The target is an EthD domain-containing protein from Auricularia subglabra: MPQLVKLSLYIKRKEGVSMEFFHKHWSGEHAKIIMGLPIAQKVLVKYCQYHVNSQQLAALSAITKPVHFDGVAEFWGRSYEDLAAFISDPEFIRLVWPDGEKFLDTAASEAFIGYEAVKHEVKVESEM

The starting design is a minibinder of 75 residues: DDDDGKVYKRRVRRKGKEFNFVGVEHKGEIYVQVVVTDDLKDENGLVIFFLPPLKVKDEEEFEELVEEVVEEILR

Predicted starting complex, target first:
Amino acid sequence: MPQLVKLSLYIKRKEGVSMEFFHKHWSGEHAKIIMGLPIAQKVLVKYCQYHVNSQQLAALSAITKPVHFDGVAEFWGRSYEDLAAFISDPEFIRLVWPDGEKFLDTAASEAFIGYEAVKHEVKVESEM
Amino acid sequence: DDDDGKVYKRRVRRKGKEFNFVGVEHKGEIYVQVVVTDDLKDENGLVIFFLPPLKVKDEEEFEELVEEVVEEILR
Repeated sequence: MPQLVKLSLYIKRKEGVSMEFFHKHWSGEHAKIIMGLPIAQKVLVKYCQYHVNSQQLAALSAITKPVHFDGVAEFWGRSYEDLAAFISDPEFIRLVWPDGEKFLDTAASEAFIGYEAVKHEVKVESEM
Repeated sequence: DDDDGKVYKRRVRRKGKEFNFVGVEHKGEIYVQVVVTDDLKDENGLVIFFLPPLKVKDEEEFEELVEEVVEEILR
């Protein structure tokens, strides 16, 4: 059983940046920068972005205490060493963080690092 | 700006930990990341890093930051 490790970066939109620009830039240009890194191709098993739906989050507050982040960047690797190599790679530092400053409040970012224990999973086929 | 990516590296081993600093020049600043690993007695390592990377203005400040971070983590 391969035990993948996961780095989750909780991010907030930069003040003055629209929600539309935040989601579009993160999903587009920012993601392209990350996946264009040789280190990302070498060590990442999976990269996902969890885009918080602000209208749904507001509605959820009626039944639970919602988080105060706009998204989660999720990176899976084969080891903590691989994830450490990813975030400390010179190209990651030079290209990813400065691009993030265009649309993220980088000082508000928080992180978890650990692993997932999958308890149930069903493959869902695409709808037409 | 992609051509101005000079890299600075420092490794410090102290009190059973290894600190690997990476600094990268970008637009007149140096962005600094550290990865700290620990030789745990039970064979499990620890990973610590900046979030976000820190910024310093030049190599002198990079060297100062290295010592400050090592002292802070080992306090």

The site combines a helical surface with adjoining strands. The target's helices present nonpolar side chains, including Tyr80, Ala84, Ile87, Pro90, Ile93, Trp97 and Pro98, among the charges of Arg94 and Glu101. Its strands contribute Leu7, Leu9 and the stretch from Ser109 to Ala111. The binder lays its own strands against the helices, while a loop carrying Val47, Phe49, Leu51, Pro52 and Pro53 reaches both parts of the site.

All structures and outcomes here are computed, so the effects on binding, however believable, remain unmeasured predictions. Each round applies edits to the incumbent, the best design so far.

Round 1 tries V35F + P52S, which is expected to reduce affinity sharply. In the starting design, the binder's Val35 rests on target Ala84, and its Pro52 lies against target Trp97, Thr106 and Ala107. The variant cannot be placed reliably on the target. Phenylalanine may be too bulky for the strand position, and serine lacks proline's rigid, nonpolar ring, but either edit could be responsible.

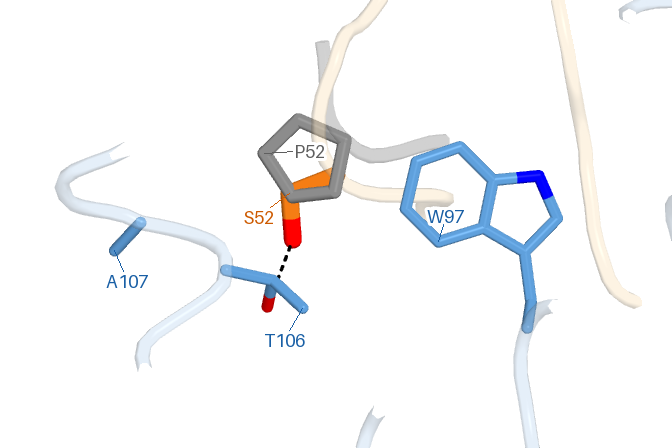
P52S beside target Trp97, Thr106 and Ala107, with the old side chain in gray, the new one in orange and target residues in blue. In every panel, a dashed line is a polar contact in that particular model; only those that persist from model to model count as bonds in the text.

In round 2, Y31F + Q33A + P52F + P53V is predicted to be very harmful. The binder's Tyr31 donates a hydrogen bond to target Glu101, which phenylalanine cannot do, and Gln33 on the same strand reaches target Ser88 and Ile93. Both binder prolines that meet target Trp97 are also replaced. No dependable complex emerges to show which loss matters most.

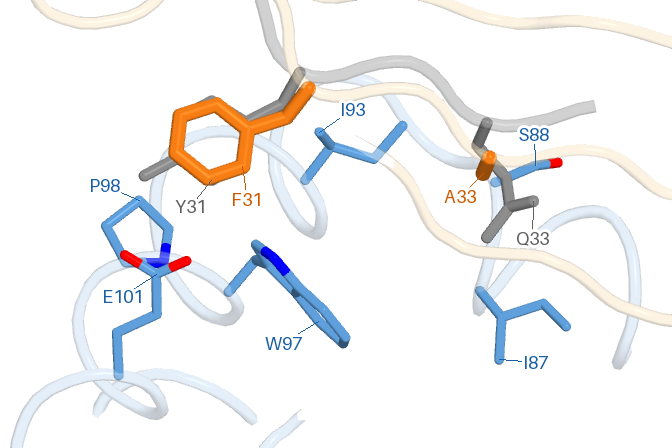
Y31F + Q33A with target Ser88, Ile93, Pro98 and Glu101.

Round 3 brings L51S + P53D, with an expected reduction in affinity. The binder's Leu51 touches target Leu9, Trp97 and Ser109 through Ala111, whereas serine holds no lasting contact. Asp53 gives up the proline's contact with target Trp97 and only grazes Ala107. Small polar groups seem ill suited to this largely nonpolar patch. The binder's His26 gains a contact with target Arg94, but the starting design remains the incumbent.

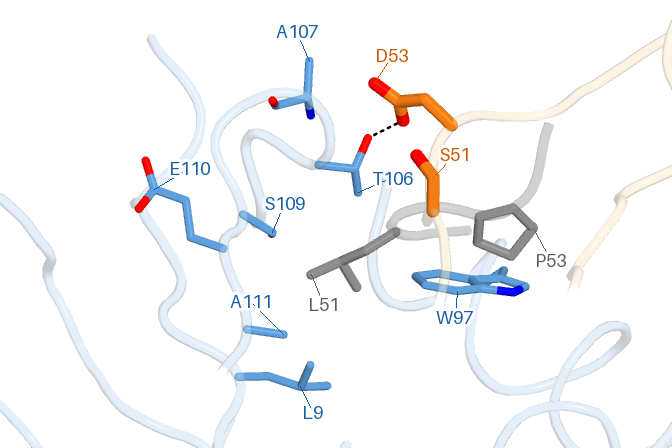
L51S + P53D near target Leu9, Trp97, Ala107 and Ser109 through Ala111.

The edits of round 4, D4E + N44E, are expected to enhance affinity. Neither original loop residue engages the target steadily. One methylene longer than aspartate, the binder's Glu4 forms a salt bridge with target Arg94, and its His26 also settles against that arginine. The binder's Glu44 lands near the like charge of target Glu81, so the salt bridge is the likelier source of the gain, although the edits are not tested apart. Both are carried forward.

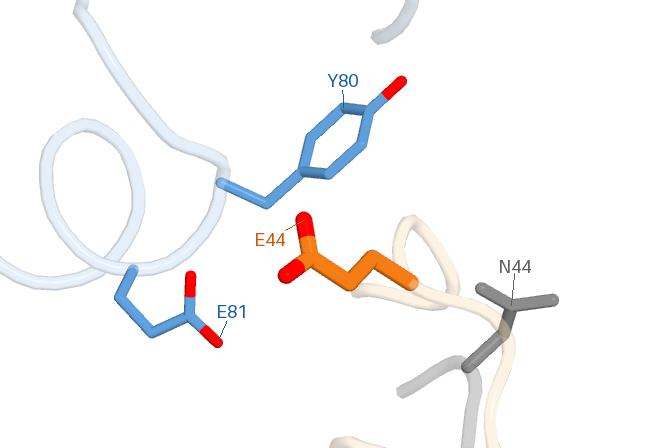
N44E beside target Tyr80 and Glu81.

Round 5 tests Q33M + P53E, and the predicted harm is large. Met33 keeps the glutamine's contacts with target Ser88 and Ile93 and adds Trp97. Glu53 touches target Trp97 and Thr106 but brings a negative charge close to Glu101. Meanwhile, the binder's Leu51 loses target Leu9, Trp97 and Ser109. Repulsion, or crowding around the tryptophan, may be displacing the loop.

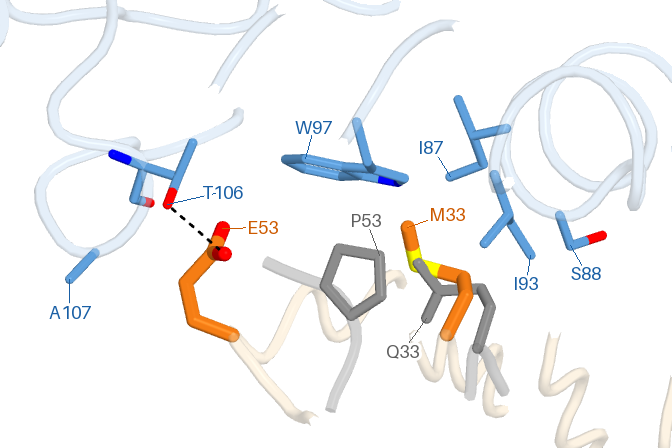
Q33M + P53E with target Ser88, Ile93, Trp97 and Thr106.

In round 6, E4Q + E25D is expected to reduce affinity. Glutamine has about the reach of glutamate without the charge, and the salt bridge from binder position 4 to target Arg94 disappears. Shortening the binder's Glu25, a strand residue, removes a marginal contact with the same arginine. A new contact between binder Phe49 and target Leu9 does not compensate, which supports a real contribution from the ion pair.

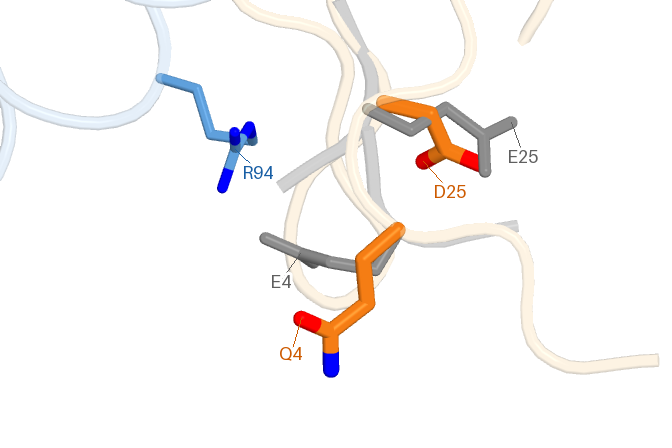
E4Q + E25D and target Arg94.

Round 7 introduces V47I + L51V, a pair predicted to be helpful. The incumbent's Val47 only brushes target Tyr80, while the larger isoleucine sits against it. Val51 retains target Ser109 and Ala111 but lacks the leucine's contacts with Leu9, Trp97 and Glu110. Better packing on the tyrosine may outweigh those losses, or a compact side chain may let the loop sit more comfortably. Both edits join the incumbent.

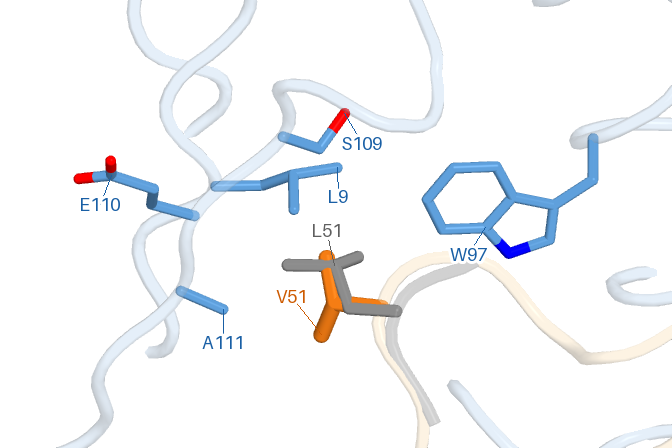
L51V among target Leu9, Trp97, Ser109, Glu110 and Ala111.

With E4L + E44D in round 8, affinity is expected to fall. The binder's Glu44 by now lies against target Tyr80, and aspartate keeps that contact. The clearer change is at target Arg94: Leu4 cannot replace the salt bridge and finds no steady partner, and the binder's His26 also loses its hold on the arginine.

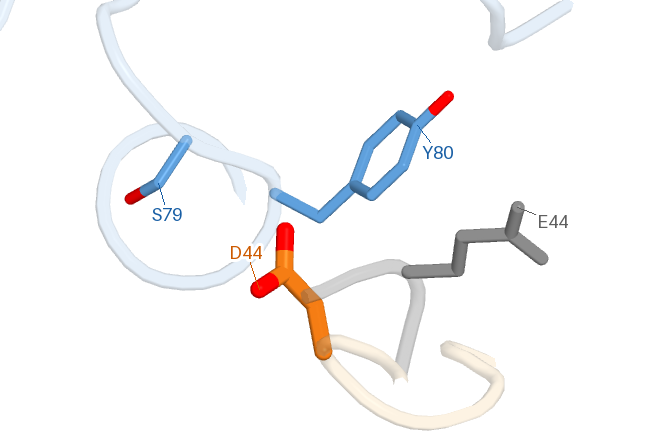
E44D near target Ser79 and Tyr80, with the old binder superimposed on the new pose.

Round 9 makes E25R + E43P, which is predicted to be harmless but to bring no gain. Binder position 25 only skims target Arg94 with either charge, and Pro43 makes a glancing contact with target Tyr80 where glutamate had no steady one. These side chains appear too peripheral to matter much, and the incumbent stands.

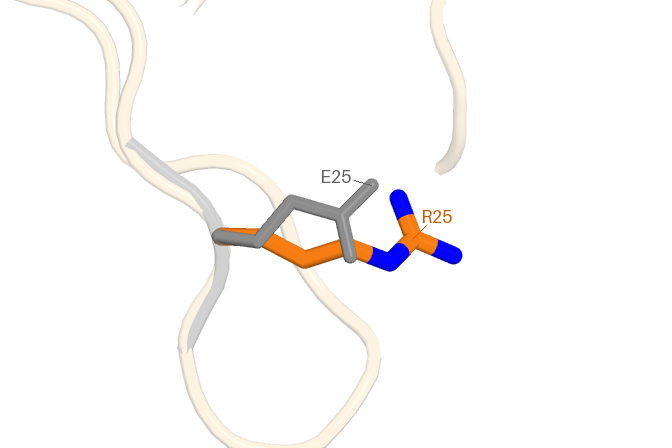
E25R on the binder, with no target residue near enough to be drawn.

In round 10, V35T + F49G is expected to reduce affinity greatly. Threonine, similar in shape to valine, keeps target Ala84 and adds Ile87. The binder's Phe49 spans target Leu7, Ile87 and Ala111, and glycine holds none of them. Losing this hydrophobic link between the target's helix and strands is the more probable cause, perhaps compounded by a looser loop.

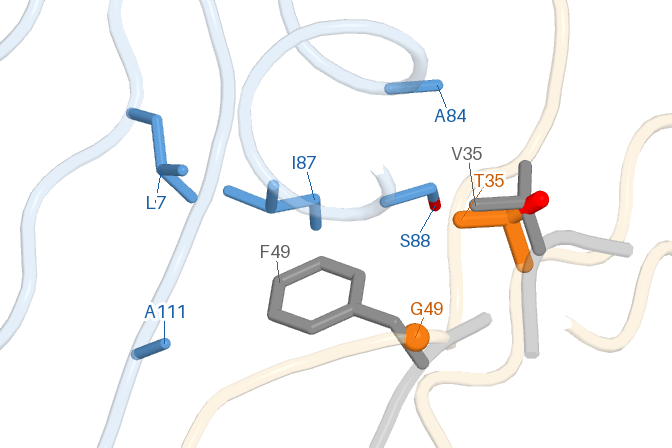
V35T + F49G with target Leu7, Ala84, Ile87 and Ala111.

For round 11, V51F + P53I, the prediction is severe harm. Ile53 still meets target Trp97, but Phe51 loses the valine's contacts with target Ser109 and Ala111 and finds no stable substitute. The binder's Phe49 loses target Ala111, its Gln33 shifts from target Ser88 to Ile87, and its Tyr31 adds packing against target Glu101. The rearrangement suggests that an aromatic ring does not fit at position 51.

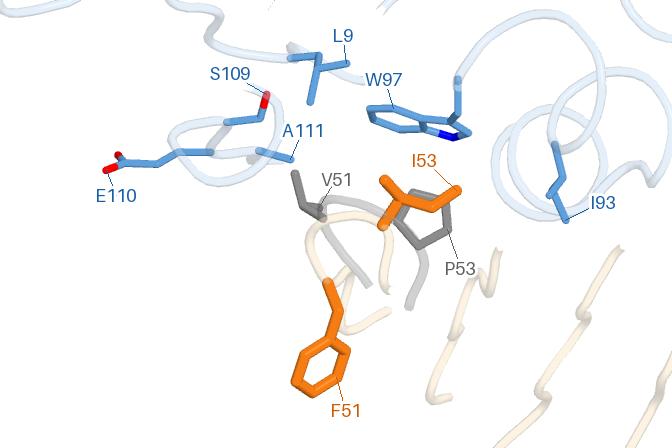
V51F + P53I near target Leu9, Trp97, Ser109 and Ala111.

Round 12 combines V22Q + G45I + F49I + V51T and is expected to reduce affinity steeply. In the incumbent, Val22 touches target Ile93, Phe49 and Val51 cover the target's strands, and Gly45 has no steady contact. The variant has no trustworthy binding mode. Making two nonpolar contacts more polar while removing the aromatic ring is a plausible cause, though replacing glycine could also strain the loop.

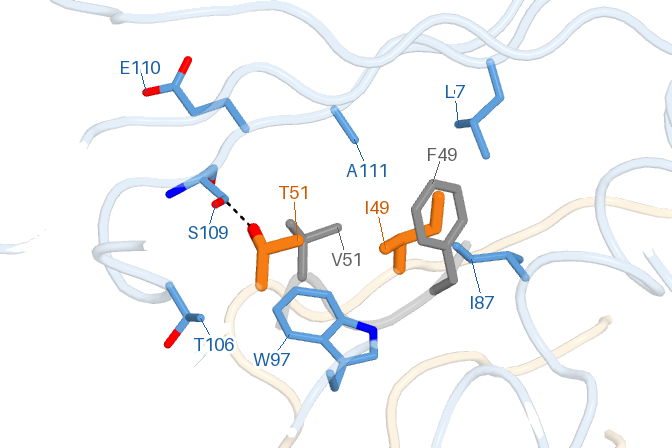
F49I + V51T with target Leu7, Ile87, Ser109 and Ala111.

The set in round 13, Y31M + Q33S + P53V + K55L, is predicted to be strongly harmful. It removes both binder groups that pair with target Glu101, the hydroxyl of Tyr31 and the positive charge of Lys55. It also shortens the side chain lying on target Ser88 and Ile93 and replaces a proline on Trp97. The modelled complex is too uncertain to separate these effects.

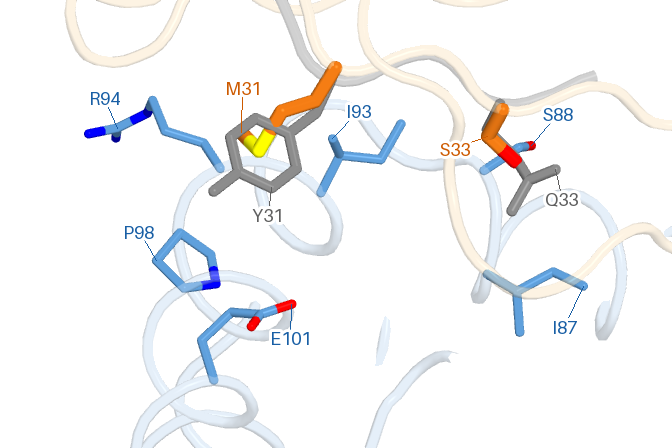
Y31M + Q33S beside target Ser88, Ile93, Pro98 and Glu101.

Round 14 applies E43S + L46P + I48S + F62L, which is expected to enhance affinity. Where Glu43 had no steady contact, the binder's Ser43 forms a hydrogen bond with target Tyr80, backbone to backbone. Binder loop positions 46 and 48 and helix position 62 have no lasting target contact before or after. Elsewhere, the binder's Ile47 reaches target Ile113 and its Tyr31 adds packing against target Glu101, while its Glu44 leaves target Tyr80. The benefit may come indirectly from a reshaped loop, and no single edit can claim it. All four are carried forward.

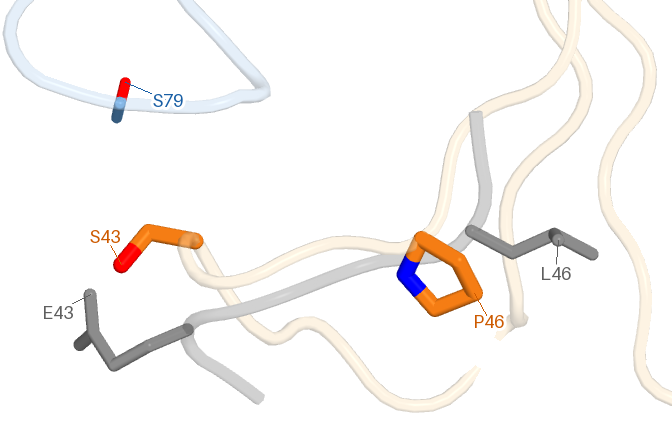
E43S + L46P near target Ser79.

In round 15, V24T + G45S + P52F + P53I is predicted to do great harm. The binder's Val24 nestles among target Pro90, Ile93 and Arg94, where threonine would introduce a hydroxyl, while its Gly45 scarcely meets target Tyr80. The prolines on target Trp97 are both replaced. No reliable arrangement is found, as with the earlier variants lacking binder Pro52, so the new contacts are unknown.

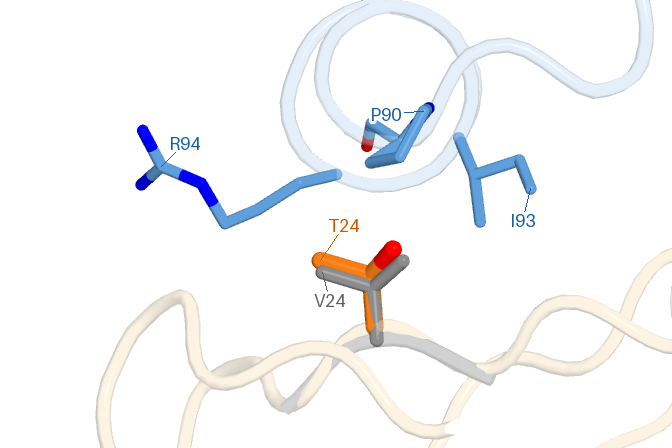
V24T with target Pro90, Ile93 and Arg94, the variant superimposed on the earlier design's pose.

Round 16 tries E4Y + Y31M, and affinity is expected to be reduced. Tyr4 leans on target Arg94 but cannot form the salt bridge, and the binder's His26 loses that arginine. Met31 touches target Ile93, Trp97 and Pro98 but forfeits the tyrosine's hydrogen bond to Glu101. Both edits trade a polar pairing for packing, apparently a poor exchange overall.

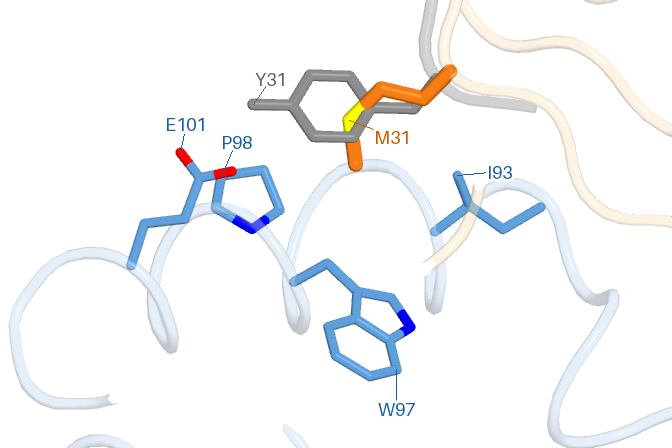
Y31M beside target Ile93, Trp97, Pro98 and Glu101.

The best design is the incumbent from round 14, carrying D4E + E43S + N44E + L46P + V47I + I48S + L51V + F62L. Its interface is modelled with confidence, and its predicted affinity is far better than that of the starting design.

Its sequence is: DDDEGKVYKRRVRRKGKEFNFVGVEHKGEIYVQVVVTDDLKDSEGPISFFVPPLKVKDEEELEELVEEVVEEILR

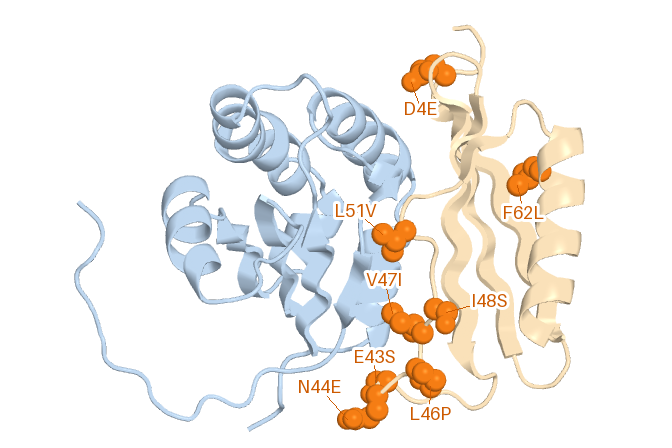
The whole final complex, with the target in pale blue, the binder in pale orange and side chains that differ from the start as orange spheres.

Against this target, the predictions favor a closely fitted, mostly nonpolar core. On the binder's strands, valines at 7, 22, 24 and 35 cover target Pro90, Ile93 and Ala84, and Gln33 lies over target Ser88 and Ile93. In the binder's loop, they favor isoleucine at 47 for target Tyr80, Ala84 and Ile113, phenylalanine at 49 for target Leu7 and Ile87, a modest aliphatic side chain at 51 by target Ser109, and prolines at 52 and 53 for target Trp97. Polar partners complete the fit: the binder's Glu4 for target Arg94, its Tyr31 and Lys55 for target Glu101, and its Ser43 backbone for that of target Tyr80.

Since every round changes several residues, the case for each position is an inference. With that limit, the predictions argue against replacing the binder's proline pair or Phe49, putting a polar or aromatic residue at 51, bringing negative charge near target Glu101, or giving up the polar partners of target Arg94 and Glu101 for extra packing.